Designing a small binder for a lipoyl-binding domain

The surface this binder covers is an exposed strand and the loops around it, offering backbone hydrogen bonds, hydrophobic patches and several acidic side chains. It belongs to a lipoyl-binding domain-containing protein from Bacillales. All structures and binding effects here come from computation, and none is measured.

The target: MKVRYEIISPYHGVITRVLSSPYSYIYEGESVCLIKTENALVEIKADLSGSIESLYVKQGEVVAPGKVLATIEEDFLSVNAGSD

The starting binder, 94 residues long: DRFREILRLLRKNPVVETPELSKSELRRLLNEAKAYATKDGQASVNALRTIVLRRGETPKRILFRRLSSGDISITLVFPDGSRYSNEVPFRDDQ

The predicted pose of the binder on its target:
């Protein structure tokens, strides 16, 4: 069973770089994109591992807190399997 | 407080979920989480609060996942099955 997660931005800013691709696998801790906030360049990292289903942002796009950046599809068995 | 109990459970479990929460319980839980969070973590909690406000409904579940980095992923699960996720950095001595 596959479960989709919407990865959201914590910040208001501008996407300076997209570091991920649709239909590719991303591991927890890997970068989805970079956001330039008013005083910092912030790396947005995946907080789970899975396949990127959709990417909703591109370089130069303005984002606000709560903007969905990407959808990651995780296998439900991975979430439940823990230590087995 | 409820968030401290969640942190305690996360020491033993990779994932912890809430029971169903009322609007007031949700607000209290997010405020508690924010109190333990770093400055960046507070932004992450506020973004989750923005999702709740935009949806106009209370999530049916909240998932907490301890990450290898030591931070916590907080996921809001809504009745339609949609899930919104954010990494929340917390201060160490919590």
């Amino acid at each position: 069973m596959k479960v989709r997660y919407e990865i959201i931005s914590p910040y208001h800013g501008v996407i300076t770089r997209v570091l991920s691709s649709p239909y590719s696998y991303i591991y927890e801790g890997e970068s989805v994109c970079l956001i330039k906030t008013e005083n910092a360049l912030v790396e947005i990292k995946a907080d789970l591992s899975g396949s990127i289903e959709s990417l909703y942002v591109k370089q130069g796009e303005v984002v606000a807190p709560g903007k969905v950046l990407a959808t990651i599809e995780e296998d439900f068995l991975s979430v439940n399997a823990g230590s087995d | 407080d409820r968030f401290r109990e969640i942190l305690r459970l996360l020491r033993k479990n990779p994932v912890v979920e809430t029971p169903e929460l009322s609007k007031s319980e949700l607000r209290r839980l997010l405020n508690e989480a924010k109190a333990y969070a770093t400055k960046d973590g507070q932004a992450s909690v506020n973004a989750l609060r923005t999702i709740v406000l935009r949806r106009g409904e209370t999530p049916k579940r909240i998932l907490f996942r301890r990450l290898s980095s030591g931070d916590i992923s907080i996921t809001l699960v809504f009745p339609d099955g949609s899930r919104y996720s954010n990494e929340v950095p917390f201060r160490d001595d919590q």

The binder's fourth strand pairs with the target's backbone at Glu6 and Ile8, while its third helix lies over the target's Ile8, Tyr11, Pro65 and Gly66. Each mutant carries swaps in the binder and is compared with the incumbent, the best design so far.

Is the binder with Gln42Glu and Arg54Lys weaker or stronger? Much weaker, by prediction. In the third helix, Gln42 has no lasting target contact, while Arg54 hydrogen-bonds to the backbone of the target's Gly66. Lysine keeps the charge with less reach, but the mutant has no reliable placement on the target, and so modest a change does not explain why.

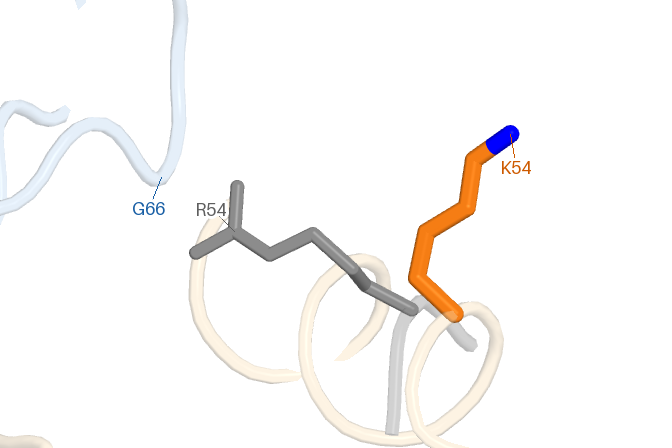
Arg54Lys near the target's Gly66, overlaid on the earlier pose, with the old side chain gray, the new one orange and target residues blue. Here and below, any dashes link polar atoms that lie close in one sampled model; a bond that most other predictions lack is treated as absent in the text.

How should Arg55Lys with Thr75Ser rank against the incumbent? Far below it in predicted binding. Arg55, in the third helix, makes no regular contact, and Thr75, in the third strand, rests against the target's Tyr5. Serine gives up a methyl group, but with no dependable model of the complex, neither swap can be singled out.

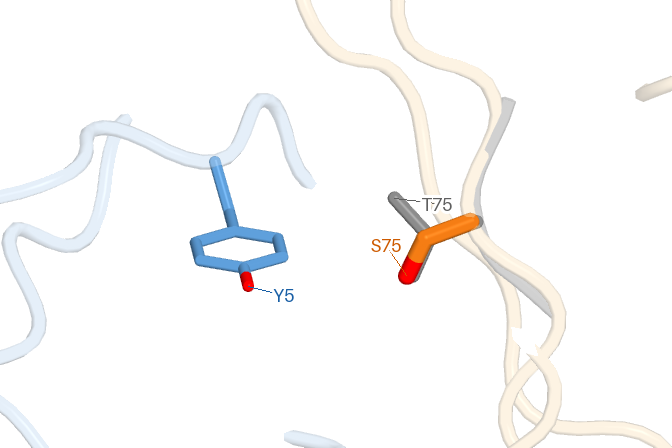
Thr75Ser beside the target's Tyr5, overlaid on the earlier pose.

Would you call Arg54Lys with Glu87Ala a gain or a loss? Seemingly a gain in the model, and this mutant becomes the incumbent. Lys54 gives up the bond to the target's Gly66 and only grazes Pro65. In the fourth strand, Glu87 brushes the target's Lys45 and Asp47, and Ala87 brushes Asp47 alone. Removing an acid near Asp47 may ease repulsion, though neither swap is isolated. The gain comes despite binder Ser85 losing its backbone bond to the target's Ile8.

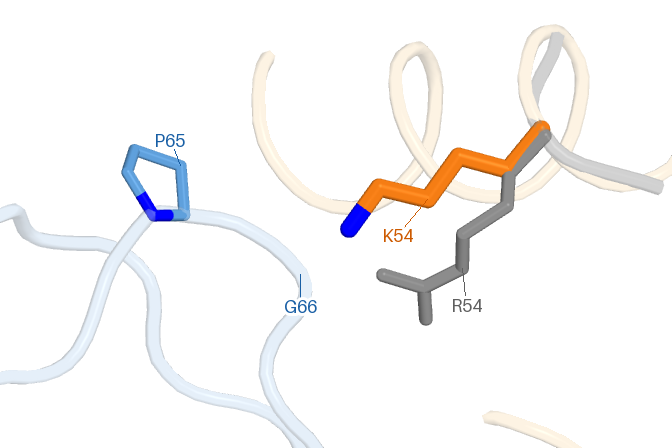
Arg54Lys with the target's Pro65 and Gly66.

Do Ala47Arg and Ser68Pro cost us anything? Yes, a great deal of predicted binding, with no credible pose remaining. The binder's helical Ala47 nestles against the target's Pro10 and Pro65, where arginine may be too bulky. Its loop residue Ser68 bonds to the target's Glu28 through backbone and side chain, and proline has neither an amide hydrogen nor a hydroxyl to offer.

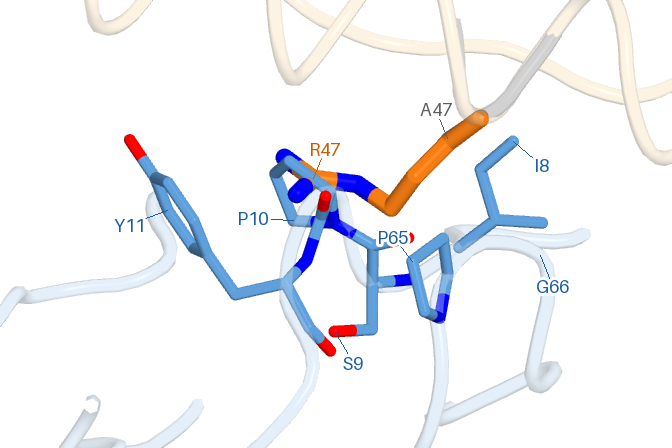
Ala47Arg overlaid on the earlier pose, among the target's Ile8, Pro10, Tyr11 and Pro65.

What happens when the binder carries Asp40Ile and Arg83Met? Binding is predicted to deteriorate sharply, and the pose becomes uncertain. Asp40, in the third helix, hydrogen-bonds to the target's Tyr11. Arg83, in the fourth strand, lies across the target's Val3 and Tyr5, bonds to Tyr5 and pairs with Glu6 through the backbone. Two polar side chains turn hydrophobic, plausibly forfeiting their hydrogen bonds.

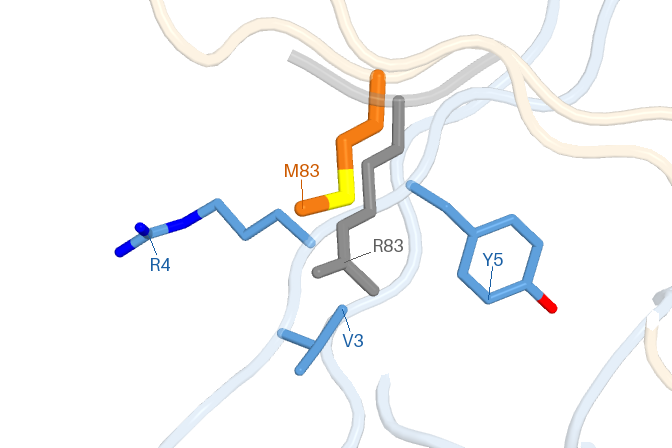
Arg83Met beside the target's Val3, Arg4 and Tyr5.

Do Leu48Glu and Asn86Asp help, hurt or make no difference? They hurt predicted binding badly, leaving no trustworthy pose. The binder's Leu48 and Asn86 cover the target's Ile8 from helix and strand, and the Asn86 backbone bonds to the target's Asp47. Two negative charges probably sit poorly on a hydrophobic patch with an acidic neighbor.

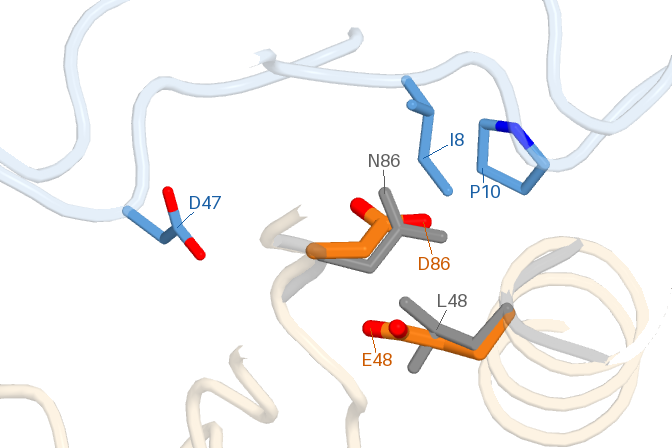
Leu48Glu and Asn86Asp overlaid on the earlier pose, near the target's Ile8, Pro10 and Asp47.

Weaker or stronger with Ile51Leu and Arg83Tyr? Far weaker, the prediction says, again without a settled pose. Helical Ile51 fits against the target's Ile8 and Gly66, and leucine branches differently. Tyrosine replaces the flexible, charged Arg83 with a rigid ring beside the target's Tyr5. Both replacements of Arg83 fare poorly, hinting that arginine suits this spot, though each comes with another swap.

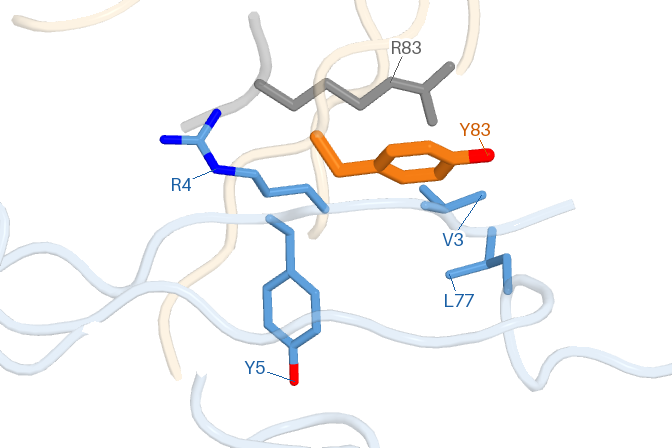
Arg83Tyr with the target's Val3, Arg4, Tyr5 and Leu77.

Where does Ala43Val with Arg65Leu rank? Far below the incumbent in modelled binding, with no convincing placement. Helical Ala43 touches the target's Pro10 and Tyr11, which valine might crowd. Arg65, in the second strand, forms a salt bridge with the target's Glu28 and bonds to the backbone of Asp47, and leucine can do neither.

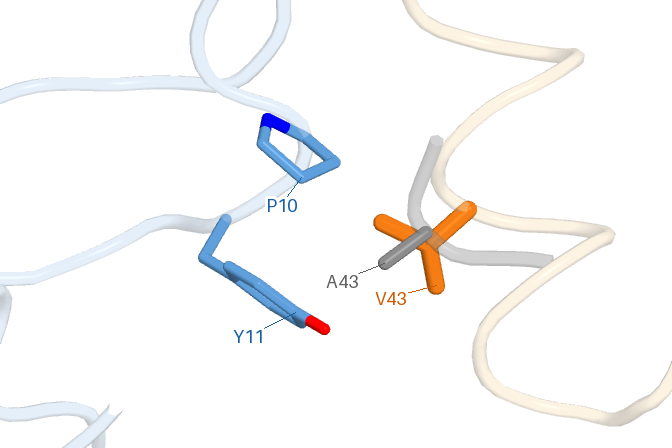
Ala43Val beside the target's Pro10 and Tyr11.

Is Leu9Ala with Leu26Met a gain or a loss, in your view? A predicted gain, and both swaps carry forward in a new incumbent. These positions, in the first and second helices, have no steady target contact before or after. Elsewhere, binder Arg65 leaves the backbone of the target's Asp47, lies against the target's Leu48 and forms a salt bridge with Glu74. Binder Ser85 regains its backbone bond to the target's Ile8. A subtle adjustment of the binder's fold could be responsible.

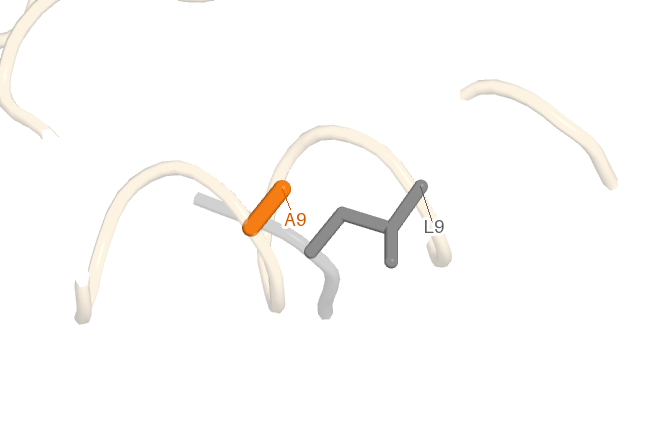
Leu9Ala, with no target residue close enough to draw.

Is there a cost to Arg65His with Thr75Ile? Yes, a large predicted loss. His65 merely skims the target's Glu28, abandoning arginine's contacts with Leu48 and Glu74, perhaps because histidine is shorter and mostly neutral. Ile75 still meets the target's Tyr5. Binder Ala43 and Tyr84 gain contacts with the target's Pro10 and Glu6, but Tyr84 leaves the target's Val68, and Ser68 and Ser85 each lose a hydrogen bond.

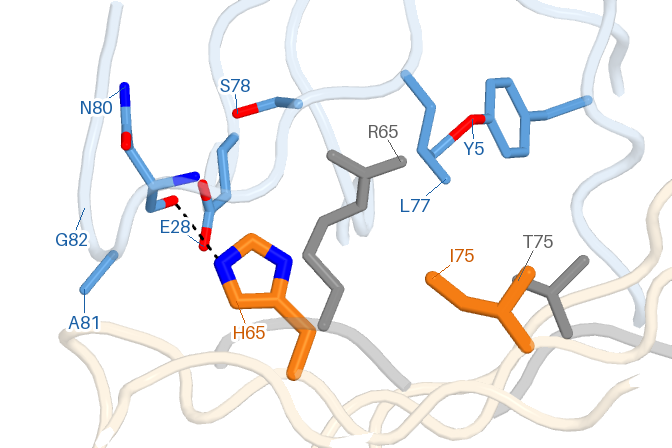
Arg65His and Thr75Ile, with target residues including Tyr5, Glu28 and Leu77.

What becomes of binding with Leu53Asp and Thr75Ser? It is expected to deteriorate. Position 53, in the third helix, stays off the target, and Ser75 keeps threonine's contact with the target's Tyr5, which binder Leu63 now touches too. However, Arg65 leaves the target's Leu48, and Asn86 loses its backbone bond to the target's Asp47. Aspartate is a poor helix former, so it may disturb the interface indirectly.

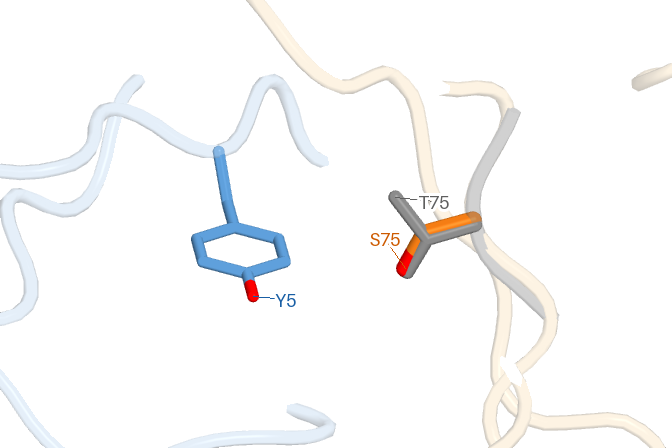
Thr75Ser next to the target's Tyr5.

How would you rate Ala43Ser with Ser68Asp? The pair hurts predicted binding severely, and no reliable pose emerges. Serine adds polarity where Ala43 rests on the target's Tyr11. Aspartate puts a negative charge where Ser68 bonds to the target's Glu28, so repulsion is a plausible cause, though the two effects cannot be separated.

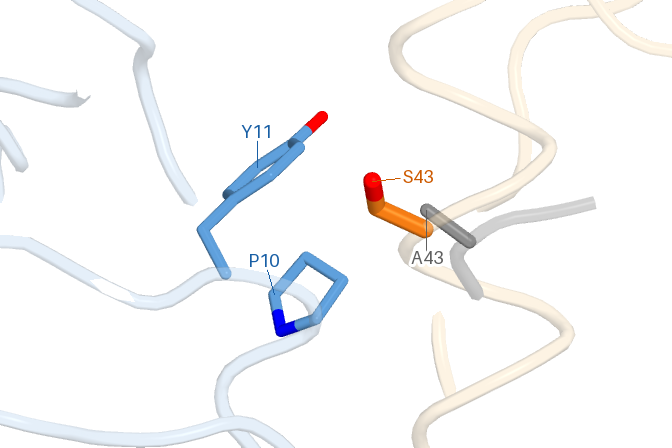
Ala43Ser with the target's Pro10 and Tyr11.

Do Thr50Phe and Leu67Lys make the binder weaker or stronger? Much weaker in the model. In the third helix, Phe50 presses on the target's Pro65, which threonine hardly reaches. In the second strand, Lys67 lies against the target's Glu28 and Asp47 as leucine does, but forms no salt bridge. Binder Arg65 also slips off the target's Leu48. These changes do not readily explain so large a drop.

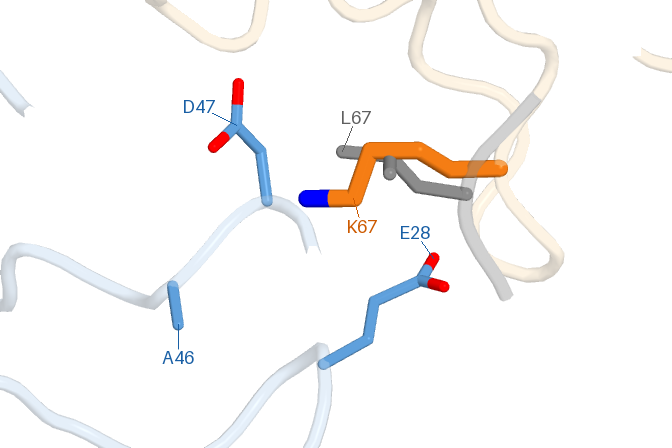
Leu67Lys near the target's Glu28, Ala46 and Asp47.

How does Gln42Glu with Thr75Ser rank against the incumbent? About level in predicted binding, so the incumbent stays. Glu42, like glutamine, stays clear of the target, and Ser75 still touches the target's Tyr5. Threonine's methyl group thus seems dispensable here, which points suspicion at Leu53Asp, and less directly at Arg55Lys, in the earlier mutants with Ser75.

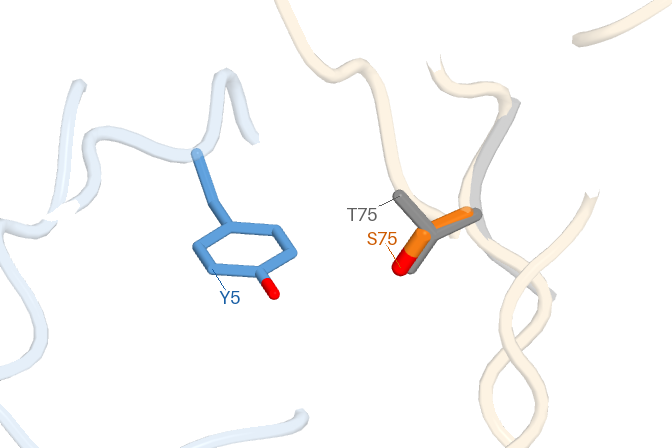
Thr75Ser and the target's Tyr5.

Would you judge Arg28Glu with Asp92Glu a gain or a loss? Seemingly neither, as the prediction is a wash and the incumbent holds. The binder's positions 28, in the second helix, and 92, in a loop, have no persistent target contact in either form, which may be why even a charge reversal passes unnoticed.

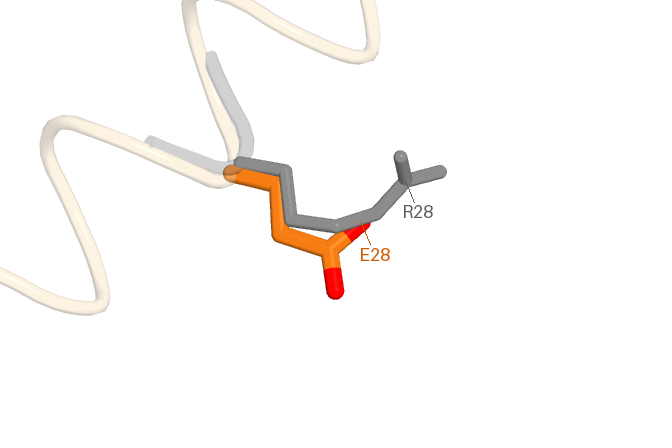
The binder's Arg28Glu, with no target residue near enough to show.

Do Ser44Met and Thr50Ser cost anything? Yes, predicted binding falls steeply. Along the third helix, Met44 leans on the target's Pro10, which serine only brushes, and Ser50 faintly touches Pro65 and now Gly66. Binder Ala47 gains contact with the target's Ile8, but Ser85 loses its backbone bond there. The larger methionine may shift the helix, though that lost bond alone is no explanation, since an improved mutant also lacks it.

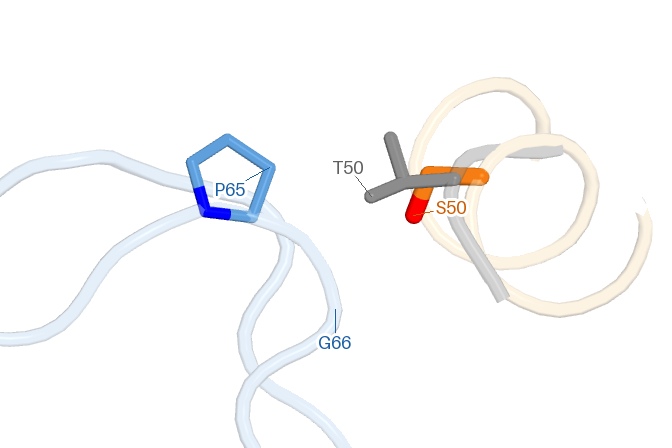
Thr50Ser beside the target's Pro65 and Gly66.

The best design overall carries Leu9Ala, Leu26Met, Arg54Lys and Glu87Ala. It is predicted to bind far better than the start, with a confidently modelled interface.

Its sequence: DRFREILRALRKNPVVETPELSKSEMRRLLNEAKAYATKDGQASVNALRTIVLKRGETPKRILFRRLSSGDISITLVFPDGSRYSNAVPFRDDQ

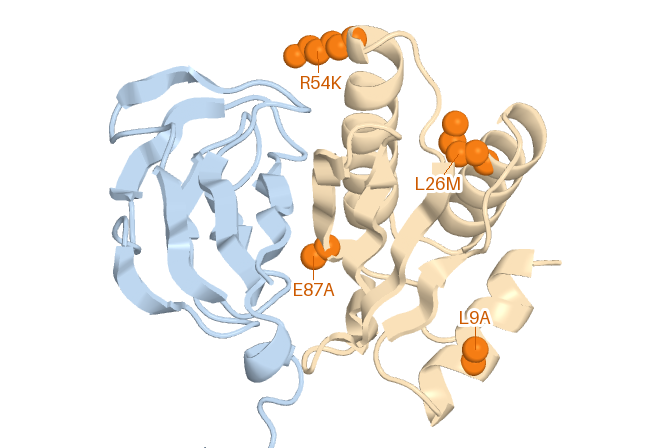
The whole final complex, with the target pale blue, the binder pale orange and side chains that differ from the start as orange spheres.

The predictions favor a binder whose residues 83 and 85 pair with the target's backbone at Glu6 and Ile8, with Leu48, Ile51, Tyr84 and Asn86 covering the target's Ile8. They favor small alanines at binder positions 43 and 47, arginine at 83 against the target's Val3 and Tyr5, and arginine at 65 reaching the target's Glu74. Binder Asp40 supplies a hydrogen bond to the target's Tyr11, Ser68 to Glu28, and Ser73 and Ser85 to Asp47. Leucine suits binder position 67, and either threonine or serine appears acceptable at 75.

Because the swaps come in pairs, these preferences are inferences. The predictions argue against new acids facing the target's Ile8, Glu28 or Asp47, extra bulk on the helix face toward its prolines, and replacing either interface arginine. Positions away from the target also deserve attention, since changes there can raise predicted binding.